# Fitting a minibinder to a PadR family regulator

The surface covered by this binder is mostly helical, with a strand and loops along its edge. It mixes tyrosine rings, a proline and small residues with charged side chains, many of them arginines. It belongs to a PadR family transcriptional regulator from Acidimicrobiia, and the binder is a helical protein of 75 residues.

Target sequence: MSVERSSQLLKGVLDMCLLAIIAEEPSYGYEMVRKLHERGLSLASEGSIYPLLSRLQRQDLIEGYLIASTEGPRRKYYRILPDGEERLAAWQTEWQELSNGVERVLDGGARVDG

Starting binder: SPFSPETIRIIRRIARILERRGLYEEMAEEEDEEENREAFELAFEDLAAEVAPDLPQTDELLDFALRLFRELGSQ

The two are predicted to dock like this:
């Protein structure tokens, strides 16, 4: 069983997936990993998301903020910014085009309805 | 060392968990020191909120934790 190939595939799209999770609602690191796992991306890990969060934040695609609580741990949450929404839309289009192309190759071009 | 033995144990425990979760290898792919430092700090702060919510996360503590983490990852 080759986990390395699956990890390489995930690495190519994890930034898009992470940005999409944040766009649904503000979220924090461990919550994002859980959400990714629930959607079948079980190879995502805490180690892989924090470098991406740092990069997305430095590119002004998301911003971090602290939620203070008297009863629970303080958490750094992230919310998407307008440039992040724009980037996500572009990434989704690129993914759709690639995915459609791969499907056509794998199906031998058998797609007959538009 | 400005930290008590208890505090050092907590920091080392968190650093070990992050190392086992692959953060060291993922950070090594990025050569920008400031990005690496930030990635570590975000990860450390988030895990510390789970396992040691009373740990004061000063810059001095985070600097120490990063040095410990890098020692663990380099082995």
């Amino acid at each position: 069983m080759s986990v390395e190939r699956s990890s390489q595939l995930l690495k190519g799209v994890l930034d898009m997936c992470l940005l999409a999770i944040i766009a649904e609602e503000p979220s924090y690191g461990y919550e994002m990993v859980r959400k990714l796992h629930e959607r079948g991306l079980s190879l995502a890990s805490e180690g892989s998301i924090y470098p991406l969060l740092s990069r997305l934040q430095r590119q002004d695609l998301i911003e971090g903020y602290l939620i203070a609580s008297t009863e629970g741990p303080r958490r750094k949450y992230y919310r998407i910014l307008p440039d992040g929404e724009e980037r996500l839309a572009a990434w989704q289009t690129e993914w759709q085009e690639l995915s459609n192309g791969v499907e056509r190759v794998l199906d031998g071009g058998a797609r007959v309805d538009g | 060392s400005p930290f008590s033995p208890e505090t050092i144990r907590i920091i080392r425990r968190i650093a070990r968990i992050l190392e086992r979760r692959g953060l060291y290898e993922e950070m090594a792919e990025e050569e920008d020191e400031e990005e690496n430092r930030e990635a570590f700090e975000l990860a450390f702060e988030d895990l510390a909120a789970e396992v040691a919510p009373d740990l004061p996360q000063t810059d001095e503590l985070l600097d120490f934790a990063l040095r410990l983490f890098r020692e663990l990852g380099s082995q």

All structures and binding outcomes here come from a predictive model, and none has been measured. Each mutant is made from the best design so far and compared with it. Mutations always refer to the binder.

## Around the target's Gly47 and Pro51

What happens when L23E puts a charge into the binder's second helix?

Prediction: The mutant is less likely to bind, by the model. Leu23 rests on the target's Gly47 and Pro51, whereas glutamate leaves the proline and lies against the target's Glu46. The binder's Arg21 also loses its salt bridge to that glutamate and its backbone hydrogen bond to Gly47. Trading nonpolar contact for neighbouring negative charges probably explains the drop.

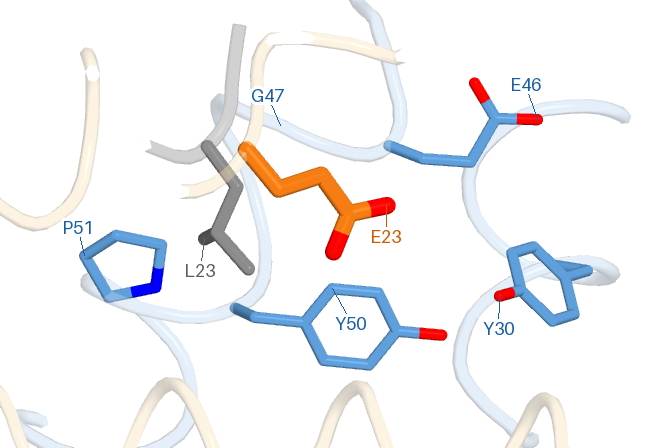
L23E near the target's Glu46, Gly47 and Pro51, with the old side chain gray, the new one orange and target residues blue. Dashes in these pictures mark polar contacts in a single prediction; the description keeps to bonds found in a majority of the models.

## The binder's third helix and its surroundings

How does the third helix respond to E34D, E35N, A39P and E50G together?

Prediction: Predicted affinity falls steeply, and the model finds no reliable placement for the binder. The original residues met the target's Arg58 (from positions 34 and 35), Pro51 (from 39) and Arg75 (from 50). Proline and glycine can both destabilize a helix, but no single mutation can be blamed.

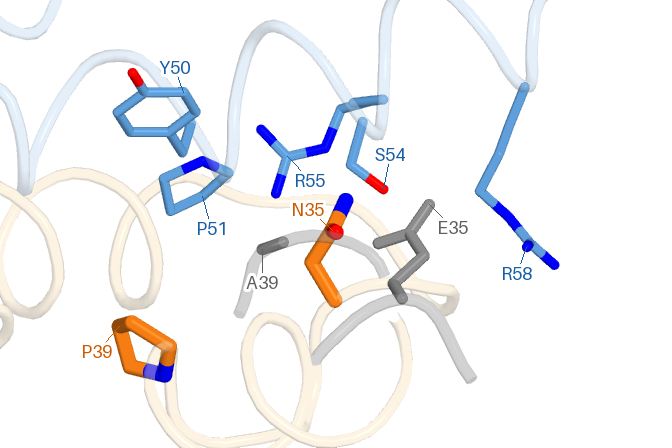
E35N and A39P, laid onto the earlier design's pose, near the target's Pro51, Ser54 and Arg58.

What about R21K, L42M, E45Q and Q57L, spread across the binder?

Prediction: By the model, binding becomes more likely, and this is now the best design so far. Lys21 keeps arginine's links to the target's Glu46 and Gly47, gives up a hydrogen bond to Tyr30 and makes one through its backbone to Ser45. Met42, like leucine, lies on the target's Tyr50, Leu53 and Ser54, but reaches Tyr78 instead of Lys76. Its flexibility may suit this patch. Positions 45 and 57 make no lasting contact, and the credit cannot be divided among the four.

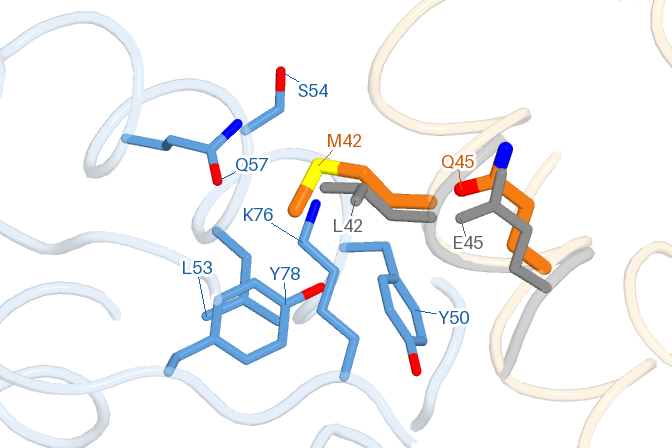
L42M and E45Q beside the target's Tyr50, Leu53, Lys76 and Tyr78.

Does L18M, a conservative swap in the first helix, matter?

Prediction: Predicted affinity falls. Neither side chain holds a steady contact with the target. Elsewhere, the binder's Glu34 loses its salt bridge to the target's Arg58, while its Glu50 settles against Arg75. The contacts offer no direct explanation, though the binder's internal packing may change.

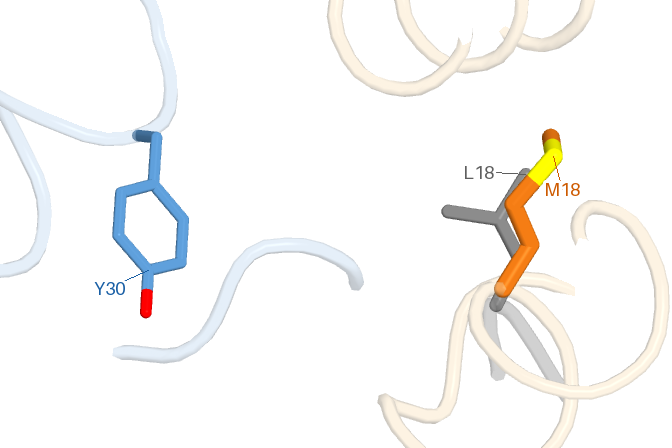
L18M, shown with the target's Tyr30.

Suppose the third helix takes E34D, A39K, A43W and D46Y. What follows?

Prediction: The model rates binding far less likely and cannot settle on a pose. Previously, Ala39 sat against the target's Pro51, Ala43 against its Tyr50, and Asp46 hydrogen-bonded to that tyrosine. Three bulkier residues probably crowd this close fit, although shortening Glu34, which paired with the target's Arg58, could contribute.

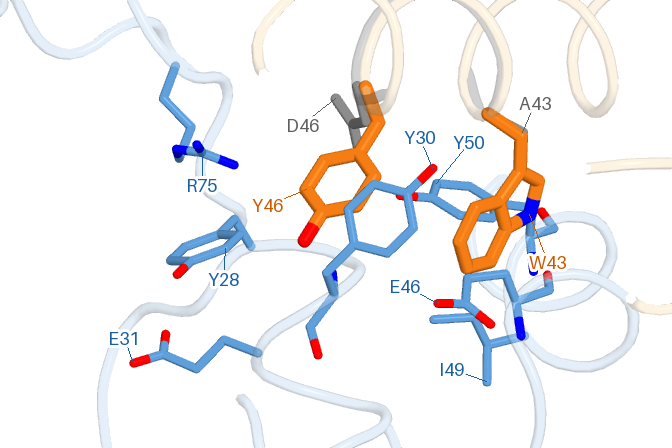
D46Y and A43W, laid onto the earlier design's pose, near the target's Tyr30, Tyr50 and Arg75.

What does E35L do by replacing an acid with a hydrocarbon?

Prediction: Predicted affinity rises, and Leu35 is carried forward. Glu35 formed a salt bridge with the target's Arg55 and touched Arg58. Leucine lies against Ser54 and Arg55, and its backbone hydrogen-bonds to the serine. Arginine has a nonpolar stem, and covering it may be worth more here than an exposed charge pair.

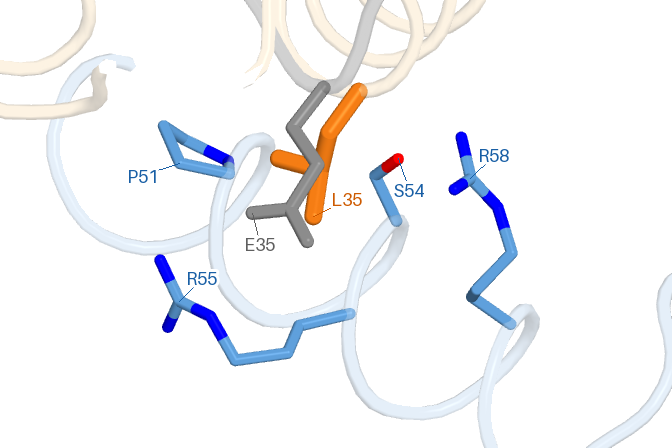
E35L among the target's Ser54, Arg55 and Arg58.

## The second helix and the flanking arginines

How does a similar exchange, E26I, fare in the second helix?

Prediction: This mutant is less likely to bind, by the model. Glu26 lies along the target's Gly47 and Ser48, and isoleucine abandons both for Pro51. A branched, nonpolar side chain may fit that small, partly polar surface poorly.

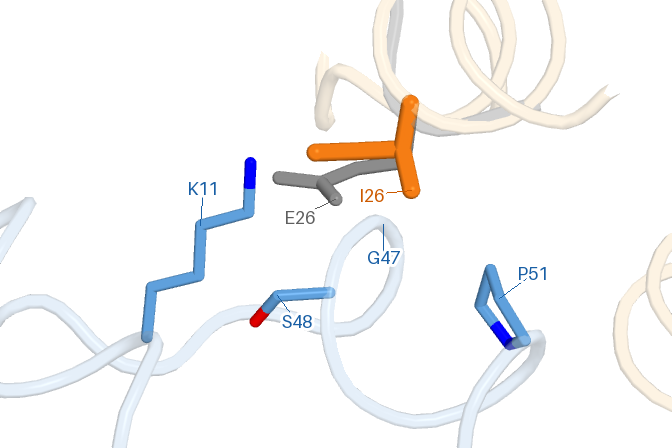
E26I near the target's Gly47, Ser48 and Pro51.

What if E26R and L35K introduce positive charges?

Prediction: The fall in predicted affinity is large. Arg26 preserves the contacts with the target's Gly47 and Ser48, but Lys35 only grazes Ser54 and Arg58, losing leucine's close fit. The binder's Glu30 also parts from the target's Arg55. Repulsion from this basic surface is plausible, though the two mutations are not separated.

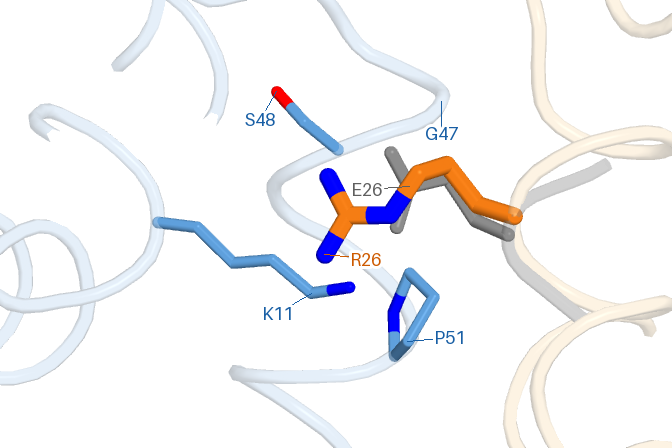
E26R beside the target's Lys11, Gly47 and Ser48.

What comes of E34K and E50D, toward opposite ends of the third helix?

Prediction: Predicted affinity holds about level, and neither mutation is kept. Glu34 by now only brushes the target's Arg58, so lysine has little to lose. Asp50 gives up contact with the target's Tyr30 but retains the salt bridge to Arg75, which the binder's Asp46 now also pairs with. The shorter acid seems adequate.

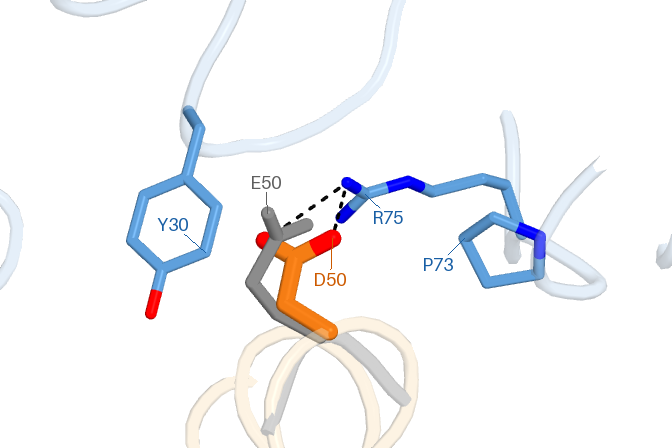
E50D near the target's Tyr30 and Arg75.

And G22P, in the loop after the first helix, combined with E50S?

Prediction: Binding is much less likely, by the model. Pro22 touches the target's Ser45, where glycine had only skimmed Gly47, and the binder's Lys21 loses its backbone hydrogen bond to that serine. Ser50 reaches the target's Arg75 with a hydrogen bond in place of a salt bridge, and leaves Tyr30. The binder's Asp46 gains bonds, evidently without compensating. A strained turn, the missing charge or both could be responsible.

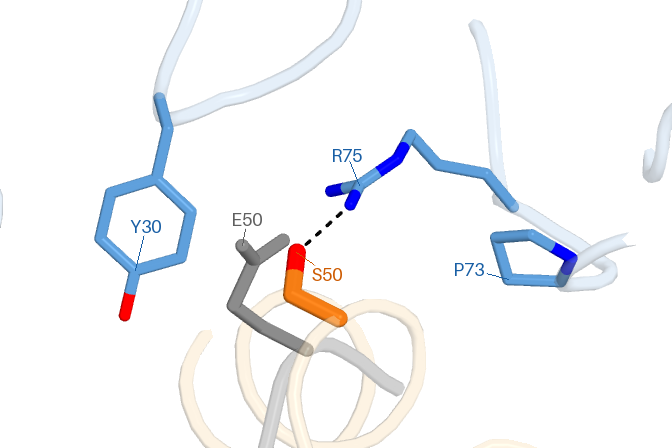
E50S near the target's Tyr30 and Arg75.

How much do E29K and E34M, which remove two acids, change things?

Prediction: The model sees about the same chance of binding, so the best design so far stands. Lys29 replaces a salt bridge to the target's Lys11 with like charges close together, and Met34 is as marginal against Arg58 as glutamate was. These positions appear to contribute little, perhaps because water screens their charges.

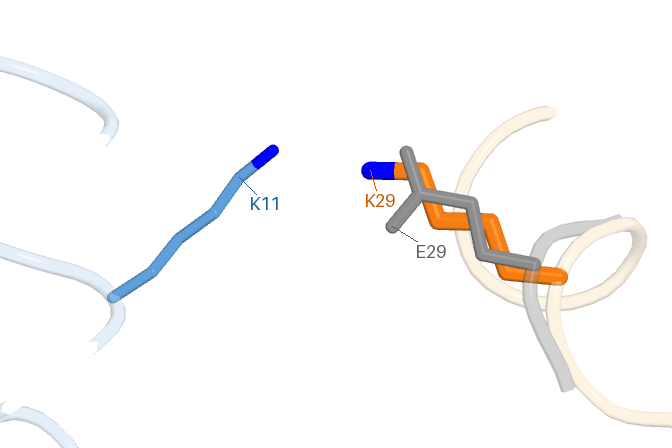
E29K beside the target's Lys11.

## Facing the target's Tyr50 and Pro51

What happens when A39T and A43G alter two alanines a helical turn apart?

Prediction: Predicted affinity rises, and both mutations are kept. Thr39 retains contact with the target's Tyr50 and Pro51 and adds a hydrogen bond to Ser54. Gly43 hardly meets Tyr50, and the binder's Met42 shifts from that ring toward the target's Gln57. The binder's Asp46 gains a hydrogen bond to the backbone of the target's Tyr30 and a salt bridge to Arg75. Removing a methyl group may let the helix settle differently.

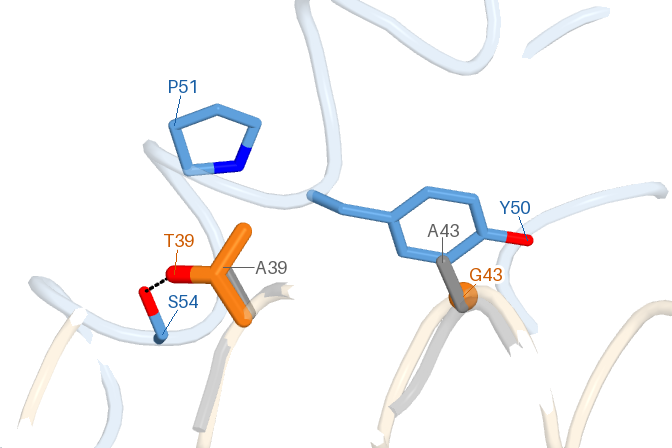
A39T and A43G against the target's Tyr50, Pro51 and Ser54.

How do L23V and D46Y fare together?

Prediction: The mutant is far less likely to bind, by the model, with no dependable pose. Leu23 had covered the target's Gly47 and Pro51. Asp46 had tied together the target's Tyr50, Arg75 and the backbone of Tyr30, a network that a large, neutral ring is unlikely to reproduce. Both mutants containing D46Y lose their pose, which casts suspicion on it without isolating it.

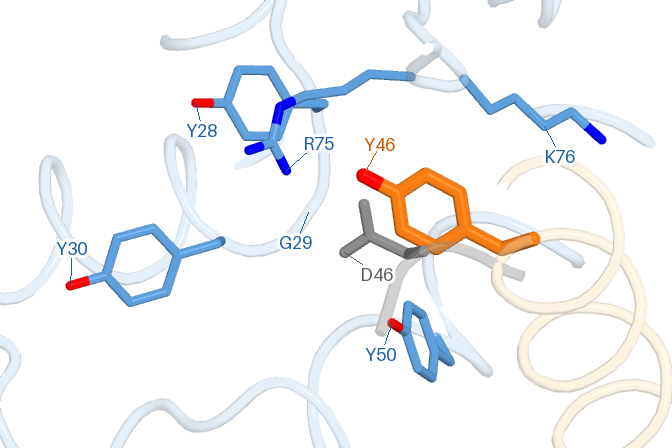
D46Y among the target's Gly29, Tyr30, Tyr50 and Arg75.

What is the effect of T39A together with L47R?

Prediction: There is little change in predicted affinity, and the pair is not kept. Ala39 still touches the target's Tyr50 and Pro51, while the binder's Glu38 takes over hydrogen bonding to Ser54. Arg47 rests on the target's Tyr30 as leucine did and adds a salt bridge to Glu46, with no evident net benefit.

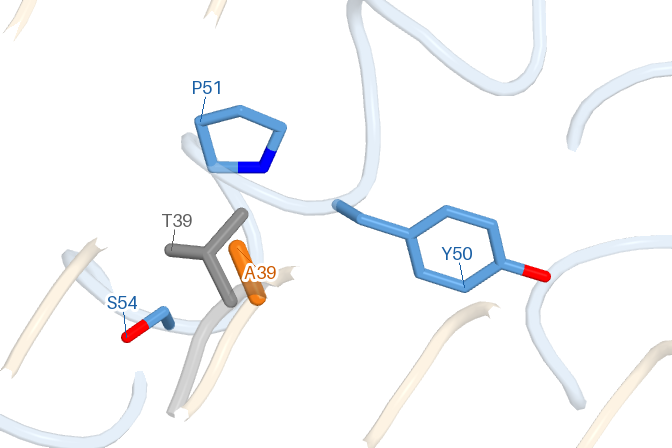
T39A near the target's Tyr50, Pro51 and Ser54.

What does E30F bring to the loop before the third helix?

Prediction: Modelled affinity goes down. Phenylalanine lies on the target's Pro51 and Arg55 but sacrifices glutamate's salt bridge to that arginine. Here, unlike at position 35, the charge pair seems more valuable than nonpolar contact.

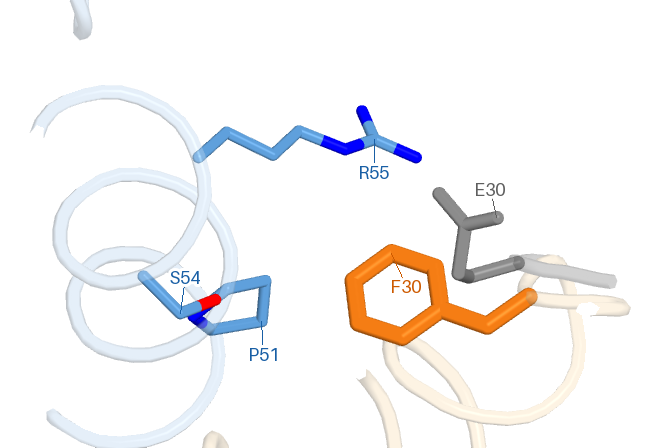
E30F beside the target's Pro51 and Arg55.

What does T39A do on its own?

Prediction: By the model, binding is about as likely as before, and Thr39 stays. Alanine keeps the contacts with the target's Tyr50 and Pro51, and the binder's Glu38 again supplies a hydrogen bond to Ser54. Threonine's hydroxyl therefore looks dispensable, which points to A43G as the likelier source of the earlier gain.

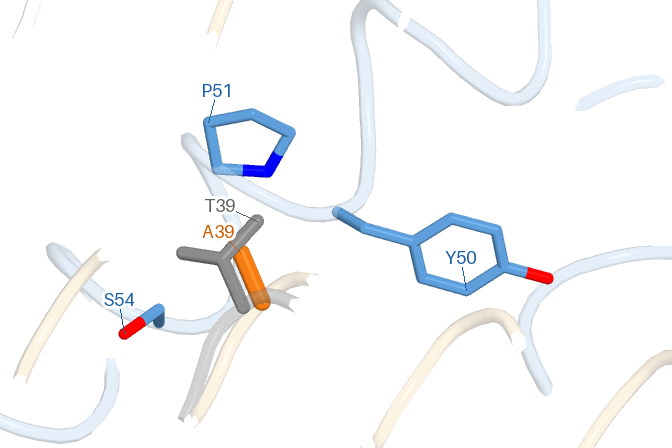
T39A alone, with the target's Tyr50, Pro51 and Ser54.

What if T39A is joined by L35A, G43A and P53E?

Prediction: Predicted affinity declines. Ala35 keeps leucine's contact with the target's Arg58 but loses Ser54, and Ala39 touches only Pro51. Ala43 returns to the target's Tyr50, while the binder's Asp46 loses its bond to the Tyr30 backbone. Glu53 drops proline's faint contact with the target's Pro73. The result fits a preference for Leu35 and Gly43 without proving either.

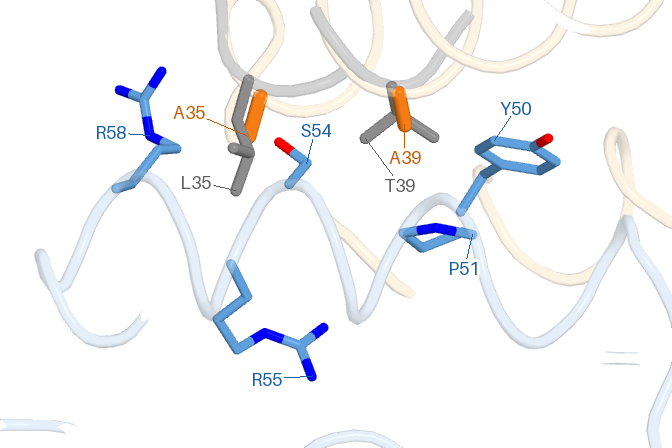
T39A and L35A near the target's Pro51, Ser54 and Arg58.

## The binder's fourth helix

Does adding a hydroxyl with F64Y make a difference?

Prediction: Predicted affinity is essentially unchanged, and the mutation is not kept. Neither ring makes lasting contact with the target, and the binder seems to accommodate either.

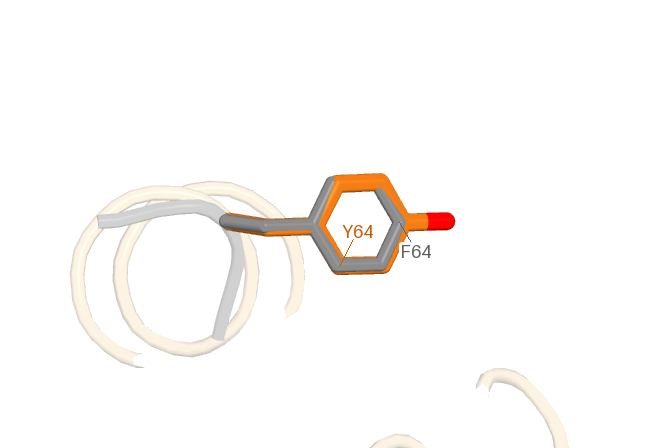
F64Y, with no target residue close enough to be drawn.

## What this target wants

The best design overall carries R21K, E35L, A39T, L42M, A43G, E45Q and Q57L. The model places it confidently and rates it far more likely to bind than the starting binder.

Final binder: SPFSPETIRIIRRIARILERKGLYEEMAEEEDEELNRETFEMGFQDLAAEVAPDLPLTDELLDFALRLFRELGSQ

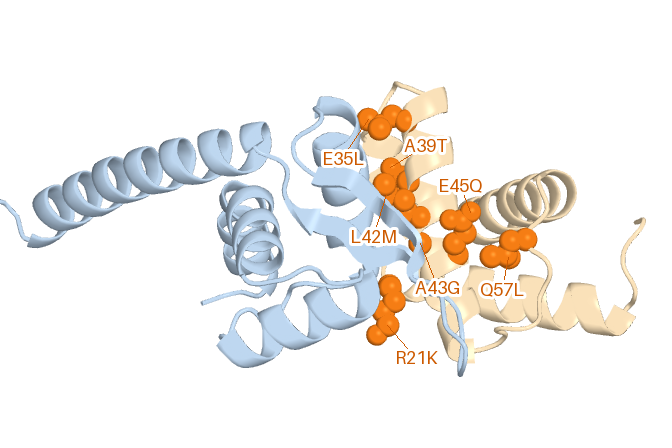
The final complex, with the target pale blue, the binder pale orange and side chains that differ from the start as orange spheres.

The predictions favor nonpolar side chains at binder positions 23, 35 and 42: leucine over the target's Gly47 and Pro51, leucine beside Ser54 and Arg58, and methionine reaching Leu53 and Tyr78, though methionine is never tested alone. Facing the target's Tyr50 and Pro51, they favor small residues, with alanine or threonine at 39 and probably glycine at 43.

The favored polar contacts come from the binder's Asp46, bonded to the target's Tyr30 backbone, Tyr50 and Arg75, from an acid at 50 for Arg75, and from Glu30 for Arg55. Lys21 and Glu26 cover the stretch from the target's Ser45 to Ser48. Binder positions 29, 34, 47 and 64 look more tolerant.

The model disfavors glutamate at 23, isoleucine at 26, phenylalanine at 30 and methionine at 18. On the less certain evidence of combined mutations, it also argues against bulk at 39, 43 and 46, proline at 22 or 39, and added positive charge at 26 and 35.